# Editing an antibody against a Novacetimonas DUF4298 protein

The target is a DUF4298 domain-containing protein from Novacetimonas.

Target sequence: MSSLDETFEQMQQFNRSLEEFSDVLSSTLVELTRFHDEAMAAWDNDQSSMRYNASWQELSEALNLWSTQDAPAYREFIAEKLAILEEYMEAGQ

Starting antibody Fv, numbered sequentially along each chain: VH: QVQLKQSGPGLVQPSQSLSITCTVSGFSLTNYNVHWVRQSPGKGLEWLGVIQADGSTTYNTPFTSRLSINKDNSKSQVFFKMNSLQSNDTAIYYCARSIPGGRYWLDYWGQGTLVTVSA VL: DILLTQSPVILSVSPGERVSFSCRASQSIIEYLHWYQQRTNGSPRLLIKYADELLSGIPSRFSGSGSGTDFTLSINSVESEDIADYYCQQAVQSPLTFGAGTKLELK

In silico complex, binder last:
């Protein structure tokens, strides 16, 4: 296996692993969001519940942003580089 | 029983201001967010902004210069004001609620206020 | 802003038929998609939150599915009271945005 073949394979494996991680993160975030909704509905609003909610909003916004924008953008970047590398490998043997 | 009841004018002259009061019952404004959404033939359902349980506001970018949302928790009232109306602001305006921590699913809506901006 | 594209614009059906409504997002919205029903002269009514969670009091003939960018609302046996406009709404980011709607009508 050439070093270009090995590089191509490693980049593919990285991209698949990133996709799998992103899927698990997304489904877990939705589940946590459902539990958070129930907690807030059951909690009479006070200073503690407002602090808890603000902390959750910061965390969930950061993770949702990564999941919807950063991870997909990086996977697309990797896919573009894989296509270029594959073209090189075909042209050079 | 959760209700949102809206009042305010139906006919508005160009360049004038729109004021709508949303009076809520069956829940406390200290525990829920109130959103404003309008519906027009040209743009469909369009989110305008929200006043949160804690009183903070967020407005949709095109409206930030002319939209103001306020509330009085003790009166269970939310006040919507939009300035400088034009004919393309003709729409049905709704208030709707969401829980403070949720991903803004709007579970109860007001009956709507038809606003017509005369030419 | 996240664009939600609903298709078709109009669904014409007979009572008892199964129907599906499509909502496609311009970027991933995870499962933060909500469905609303609006009857003539009525206000929007929340049917489904988080893509697949039916609200209390909504008939079980309604269901939702999907994640990422492709979402479906289904009615497994249409009743005359289901004649309405149906809208999807994303809640992954501000501003909240709605689809243009799909009209369900009797054939």
């Amino acid at each position: 296996m050439s070093s270009l073949d090995e590089t191509f394979e490693q980049m593919q494996q990285f991209n698949r692993s990133l996709e799998e991680f992103s899927d698990v993160l997304s489904s877990t975030l939705v589940e946590l969001t459902r539990f958070h909704d129930e907690a807030m509905a059951a909690w009479d609003n006070d200073q503690s519940s407002m602090r808890y909610n603000a902390s959750w909003q910061e965390l969930s916004e950061a993770l949702n942003l990564w999941s919807t924008q950063d991870a997909p953008a990086y996977r697309e970047f990797i896919a573009e580089k894989l296509a270029i590398l594959e073209e090189y490998m075909e042209a050079g043997q | 029983q959760v209700q949102l009841k809206q009042s305010g004018p139906g006919l508005v002259q160009p360049s004038q201001s729109l004021s709508i009061t949303c009076t809520v019952s069956g829940f406390s404004l200290t525990n829920y967010n109130v959103h404003w959404v309008r519906q027009s033939p040209g743009k469909g359902l369009e989110w305008l902004g929200v006043i949160q349980a804690d009183g903070s506001t967020t407005y949709n970018t095109p409206f930030t210069s002319r939209l103001s949302i306020n509330k009085d928790n003790s009166k269970s009232q939310v006040f919507f004001k939009m300035n400088s109306l034009q004919s393309n602001d003709t729409a049905i305006y709704y208030c709707a609620r969401s829980i403070p921590g949720g991903r803004y699913w709007l579970d109860y809506w007001g009956q709507g206020t038809l606003v017509t901006v005369s030419a | 802003d996240i664009l939600l594209t609903q298709s078709p614009v109009i669904l014409s059906v007979s009572p008892g038929e199964r129907v599906s409504f499509s909502c496609r997002a311009s970027q991933s919205i995870i499962e933060y998609l909500h469905w609303y029903q609006q009857r003539t002269n009525g206000s929007p009514r929340l049917l489904i939150k988080y893509a697949d969670e039916l609200l209390s009091g909504i008939p079980s003939r309604f269901s939702g599915s999907g994640s990422g960018t492709d979402f479906t609302l289904s009615i497994n046996s249409v009743e005359s009271e289901d004649i309405a406009d149906y809208y999807c709404q994303q809640a992954v980011q501000s501003p909240l945005t709605f689809g243009a709607g799909t009209k369900l009508e009797l054939k």

Every structure and effect described here comes from computational prediction rather than measurement.

## Design 1: heavy-chain W105Y and light-chain I30L

Problem: What happens with heavy-chain W105Y in CDR-H3 and light-chain I30L in CDR-L1?

Solution: The pair is predicted to weaken binding. Neither this design nor the starting one can be placed reliably on the target, so contacts offer no explanation. The starting design remains the parent, the best design so far.

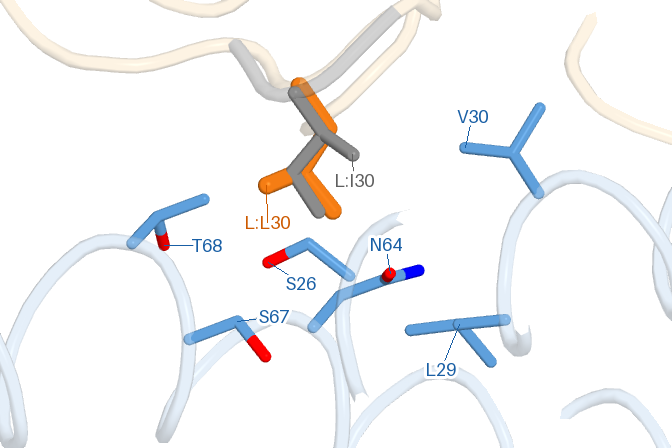
Light-chain I30L is shown with the old side chain in gray, the new one in orange, and target residues including S26, N64 and T68 in blue. Here and below, any dashes link polar atoms that lie close in one sampled model; the text counts only contacts that most of the models share.

## Design 2: heavy-chain G101S and light-chain V92N

Problem: How do heavy-chain G101S in CDR-H3 and light-chain V92N in CDR-L3 fare?

Solution: Together they are predicted to strengthen binding greatly. The antibody now adopts a credible pose, in which heavy-chain S101 hydrogen-bonds to target D37 and light-chain N92 grazes target N64 and T68. Serine offers the carboxylate a hydroxyl that glycine lacks, and asparagine may suit its polar neighbours better than valine. Their contributions cannot be separated, and both carry forward.

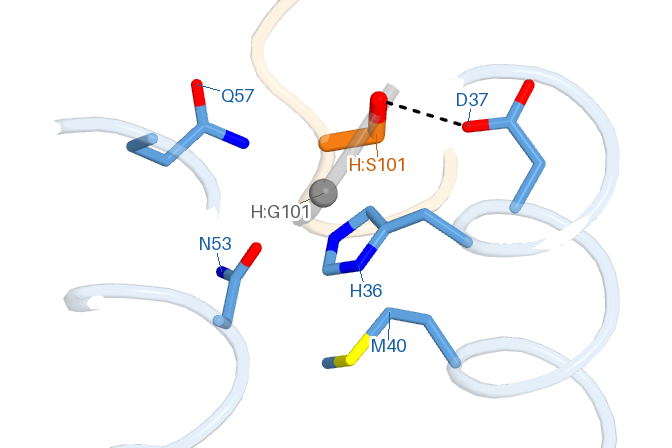
Heavy-chain G101S is shown with target H36, D37, M40, N53 and Q57.

## Design 3: heavy-chain S101R and G102I

Problem: What follows from heavy-chain S101R and G102I, adjacent in CDR-H3?

Solution: These edits are expected to hurt badly. In the parent, S101 bonds to target D37 and G102 brushes target Q57, but the edited antibody has no reliable pose. Arginine could in principle pair with aspartate, yet the loop may lack room for two bulky residues. The parent stays.

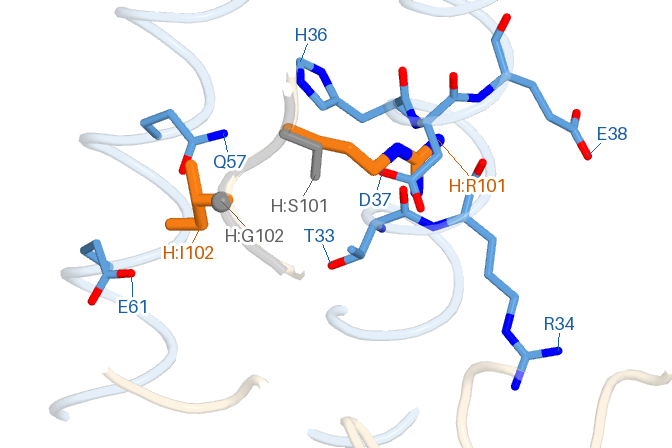
Heavy-chain S101R and G102I are laid onto the parent's pose, with target residues including D37, Q57 and E61.

## Design 4: light-chain E31K

Problem: What does the charge reversal of light-chain E31K in CDR-L1 do?

Solution: It is predicted to improve binding. Lysine rests against target V30, as glutamate did, while light-chain Y32 loses its contact with V30. These contacts do not explain the gain, though a positive charge may suit a target that is acidic overall. K31 joins the parent.

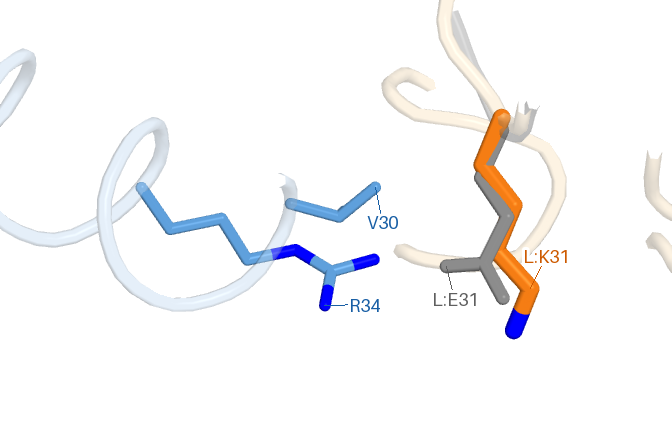
Light-chain E31K is shown with target V30 and R34.

## Design 5: heavy-chain T30F and S101E

Problem: What is the effect of heavy-chain T30F in CDR-H1 with S101E in CDR-H3?

Solution: The combination is predicted to diminish binding. F30 keeps the backbone hydrogen bond that T30 makes to target N45. E101, however, replaces serine's hydrogen bond with a negative charge pressed against target D37. Repulsion is a likely cause, although T30F may contribute. Neither edit is kept.

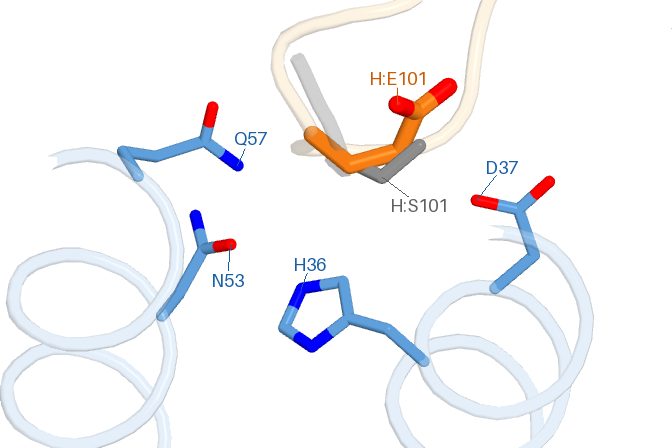
Heavy-chain S101E appears with target H36, D37, N53 and Q57.

## Design 6: light-chain S28L and Y32F

Problem: How do light-chain S28L and Y32F, both in CDR-L1, compare with the parent?

Solution: They are predicted to boost binding. S28 lay against target T68, and leucine also reaches P72. F32 gives up tyrosine's hydrogen bond to target T33 but still leans on that residue and adds target L29. Broader nonpolar contact plausibly accounts for the gain, though neither edit is tested alone. Both enter the parent.

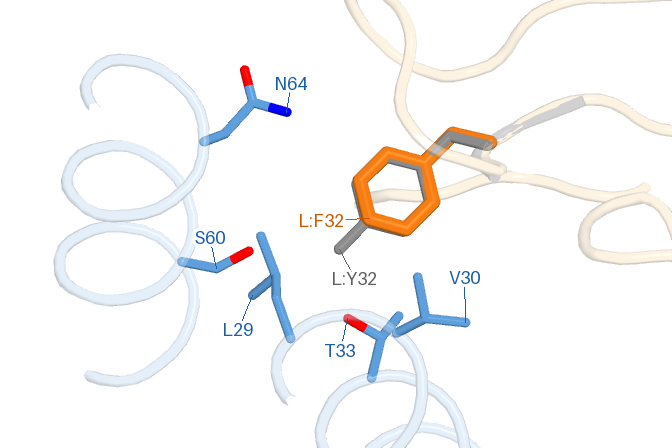
Light-chain Y32F appears with target residues including L29, V30 and T33.

## Design 7: light-chain E53T

Problem: What comes of light-chain E53T in CDR-L2?

Solution: Predicted binding is about unchanged. A salt bridge to target R34 becomes a hydrogen bond, and light-chain F32 picks up target V30. A neutral polar partner seems sufficient here, perhaps because light-chain D52 also pairs with R34. The parent keeps E53.

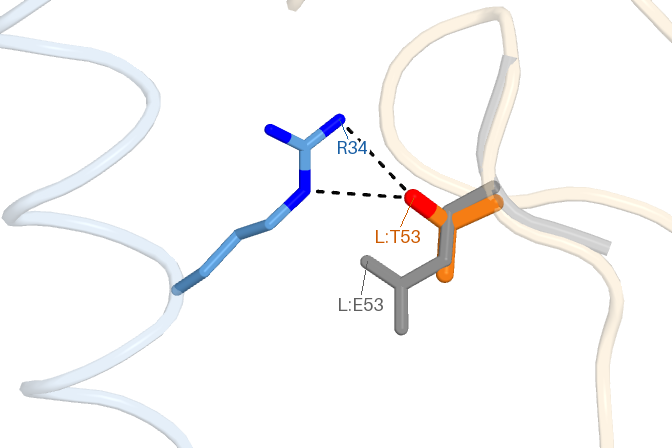
Light-chain E53T is shown with target R34.

## Design 8: heavy-chain G102L

Problem: How does heavy-chain G102L in CDR-H3 fare?

Solution: It is expected to make little difference. Glycine only skims target Q57, whereas leucine settles against Q57 and E61. There is apparently room, but a nonpolar group may gain little from these polar partners. The edit is not kept.

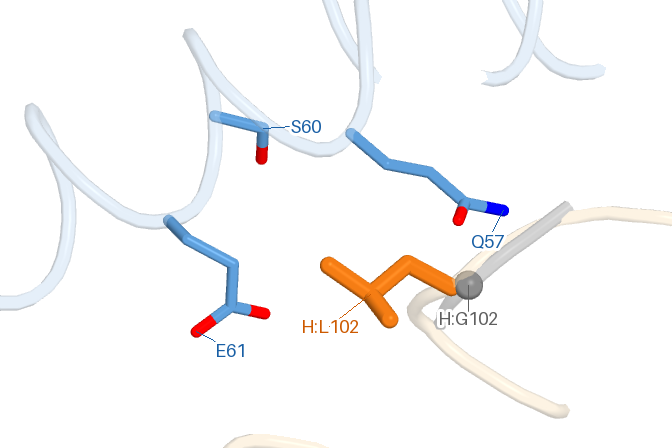
Heavy-chain G102L appears with target Q57, S60 and E61.

## Design 9: heavy-chain R103S and light-chain F32D

Problem: What happens when heavy-chain R103S in CDR-H3 accompanies light-chain F32D in CDR-L1?

Solution: The pair is predicted to impair binding severely. In the parent, heavy-chain R103 lies along target T33 and hydrogen-bonds to S60, while light-chain F32 covers target L29 and T33. After the edits, no dependable pose remains. Uncovering T33, or putting a charge beside nonpolar L29, could be responsible. Both edits are dropped.

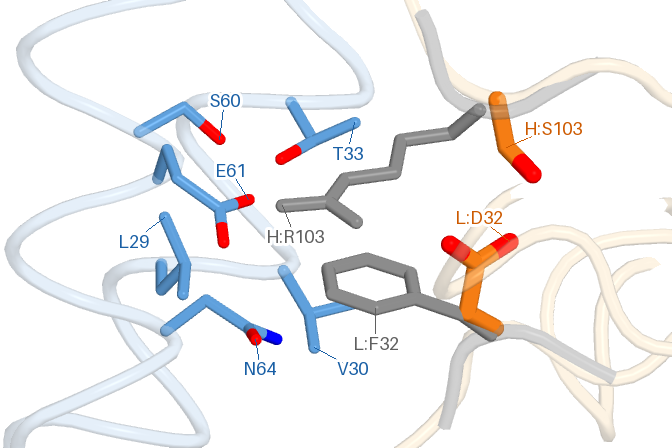
Heavy-chain R103S and light-chain F32D are laid onto the parent's pose, with target residues including L29, T33 and S60.

## Design 10: light-chain Y50L

Problem: What does light-chain Y50L in CDR-L2 do?

Solution: This edit is predicted to weaken binding sharply. Tyrosine spans target T33, R34 and D37, with a hydrogen bond to D37 and a backbone hydrogen bond to R34. Leucine merely rests against R34, and heavy-chain W105 also loses its bond to D37. Hydrophobic bulk alone seems unable to replace the ring and hydroxyl. Y50 stays.

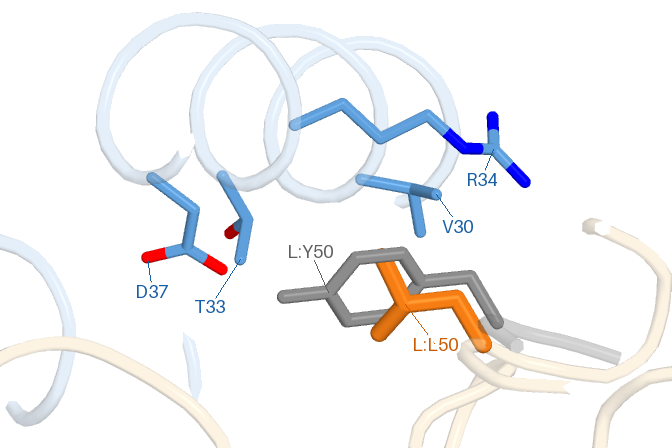
Light-chain Y50L is shown with target V30, T33, R34 and D37.

## Design 11: heavy-chain R103S and light-chain I30L

Problem: What results from pairing heavy-chain R103S with light-chain I30L?

Solution: Binding is predicted to stay about the same, and the parent is retained. Heavy-chain S103 trades arginine's contacts with target T33 and S60 for a hydrogen bond to D37. Heavy-chain S101 gains contact with target M40 and a backbone hydrogen bond to Q57. In the light chain, position 30 keeps target T68 but exchanges S26 for S67, and F32 shifts from target L29 to V30.

Tolerance of R103S here points toward F32D as the trouble in design 9, although neither design isolates an edit.

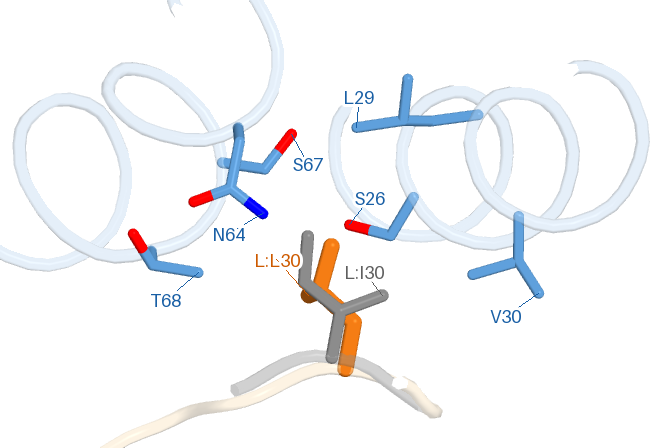
Light-chain I30L appears with target residues including S26, S67 and T68.

## Design 12: heavy-chain I99N and light-chain I30H

Problem: How do heavy-chain I99N in CDR-H3 and light-chain I30H fare together?

Solution: They are expected to hurt greatly. Heavy-chain N99 hydrogen-bonds to target D37, which isoleucine simply nestled against. Light-chain H30 retains contact with target S26 and T68 and adds hydrogen bonds to S26 and N64. Elsewhere in the light chain, N92 gains a backbone hydrogen bond to target N64, F32 reaches target V30, and L28 loses target P72.

The added bonds may fail to repay the cost of stripping water from polar side chains, but the contacts alone do not explain so large a drop. Neither edit carries forward.

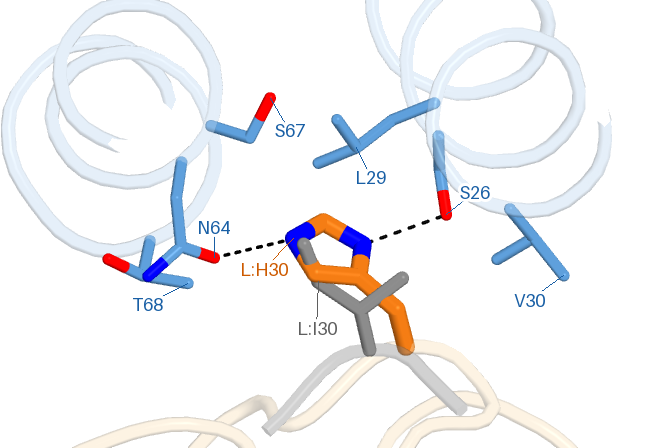
Light-chain I30H is shown with target residues including S26, N64 and T68.

## Design 13: heavy-chain W105Y and light-chain L28S

Problem: What follows from heavy-chain W105Y plus the light-chain reversion L28S?

Solution: These edits are predicted to diminish binding. Heavy-chain W105 presses against target D37 and hydrogen-bonds to it, whereas tyrosine hardly reaches it. Light-chain S28 keeps target T68 but loses P72. Either loss could matter, and a new contact between light-chain F32 and target V30 apparently does not compensate. The parent stands.

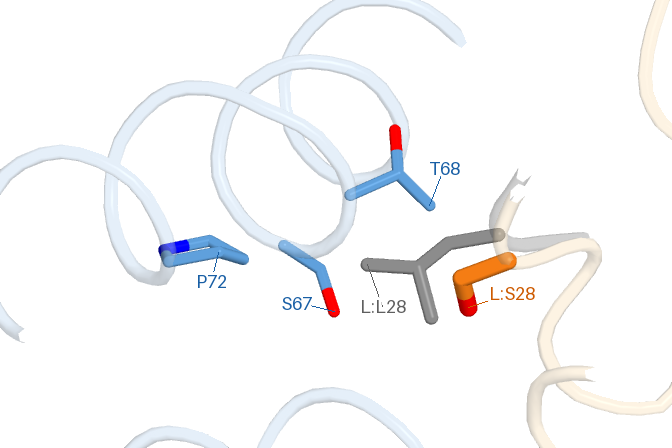
Light-chain L28S appears with target S67, T68 and P72.

## Design 14: light-chain Y50S

Problem: What is the effect of light-chain Y50S in CDR-L2?

Solution: Serine is predicted to impair binding greatly. Tyrosine's hold on target T33, R34 and D37 gives way to no lasting contact, and light-chain D52 and E53 lose their salt bridges to R34. Taken with Y50L, this suggests that tyrosine also helps keep neighbouring contacts in place. The edit is discarded.

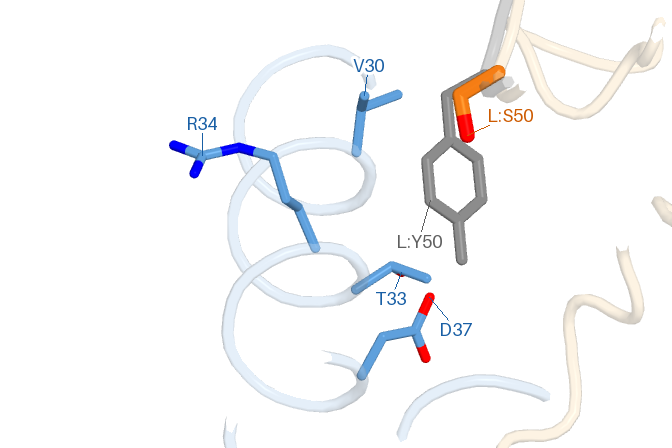
Light-chain Y50S is shown with target V30, T33, R34 and D37.

## Design 15: heavy-chain S101L and light-chain I30V

Problem: What comes of heavy-chain S101L with light-chain I30V?

Solution: The combination is predicted to weaken binding. Heavy-chain L101 loses serine's hydrogen bond to target D37 and only brushes H36, N53 and Q57. The shorter light-chain V30 keeps target S26 but no longer reaches T68. Either change could explain the result, and the parent is retained.

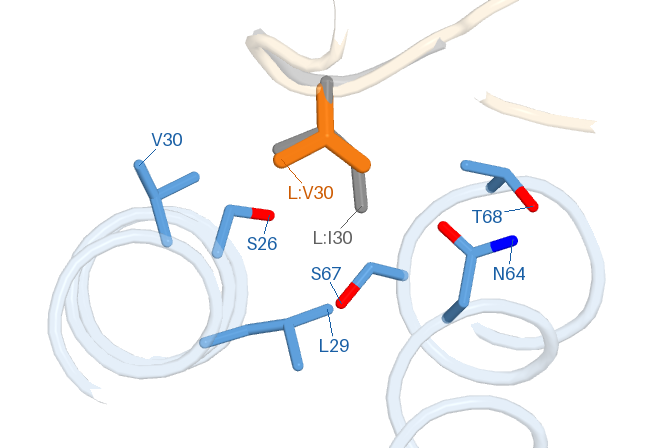
Light-chain I30V appears with target residues including S26, N64 and T68.

## The overall best design

Design 6 is the best overall, carrying heavy-chain G101S and light-chain S28L, E31K, Y32F and V92N. Together these are predicted to strengthen binding greatly over the start, with moderate confidence in the modelled interface.

Final sequence: VH: QVQLKQSGPGLVQPSQSLSITCTVSGFSLTNYNVHWVRQSPGKGLEWLGVIQADGSTTYNTPFTSRLSINKDNSKSQVFFKMNSLQSNDTAIYYCARSIPSGRYWLDYWGQGTLVTVSA VL: DILLTQSPVILSVSPGERVSFSCRASQLIIKFLHWYQQRTNGSPRLLIKYADELLSGIPSRFSGSGSGTDFTLSINSVESEDIADYYCQQANQSPLTFGAGTKLELK

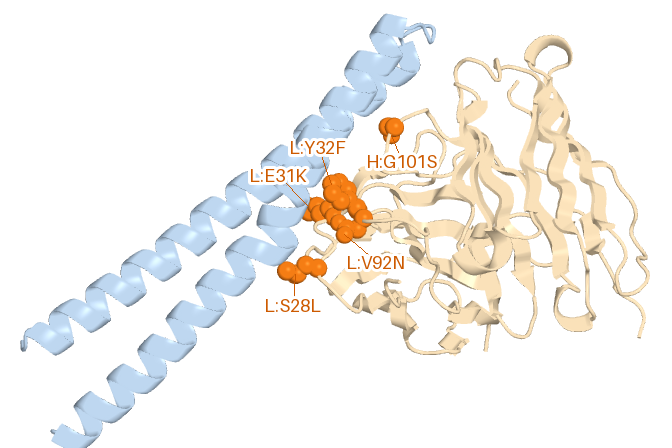
The whole final complex shows the target in pale blue and the antibody in pale orange, with side chains that differ from the start as orange spheres.

## What this target wants from a binder

The predictions favor an interface centred on target T33, R34 and D37. Light-chain Y50 spans this patch, and its tyrosine is the clearest requirement. Heavy-chain S101 and W105 donate hydrogen bonds to D37, with I99 alongside, suggesting a preference for a small hydroxyl, an indole and a nonpolar side chain, respectively. Light-chain D52 and E53 pair with target R34, though threonine serves about as well at 53.

Around this centre, the predictions favor nonpolar light-chain residues: L28 against target T68 and P72, I30 against S26 and T68, and F32 against L29 and T33. Lysine is preferred to glutamate at light-chain 31. Hydrogen bonds from light-chain N92 to target N64, and from heavy-chain T30 and N31 to target N45, extend the interface.

The changes to avoid are leucine or serine at light-chain 50 and, on the less certain evidence of paired edits, large or acidic residues at heavy-chain 101, tyrosine at heavy-chain 105, aspartate at light-chain 32, and polar replacements for heavy-chain I99 and light-chain I30. Extra contacts alone do not guarantee better predicted binding.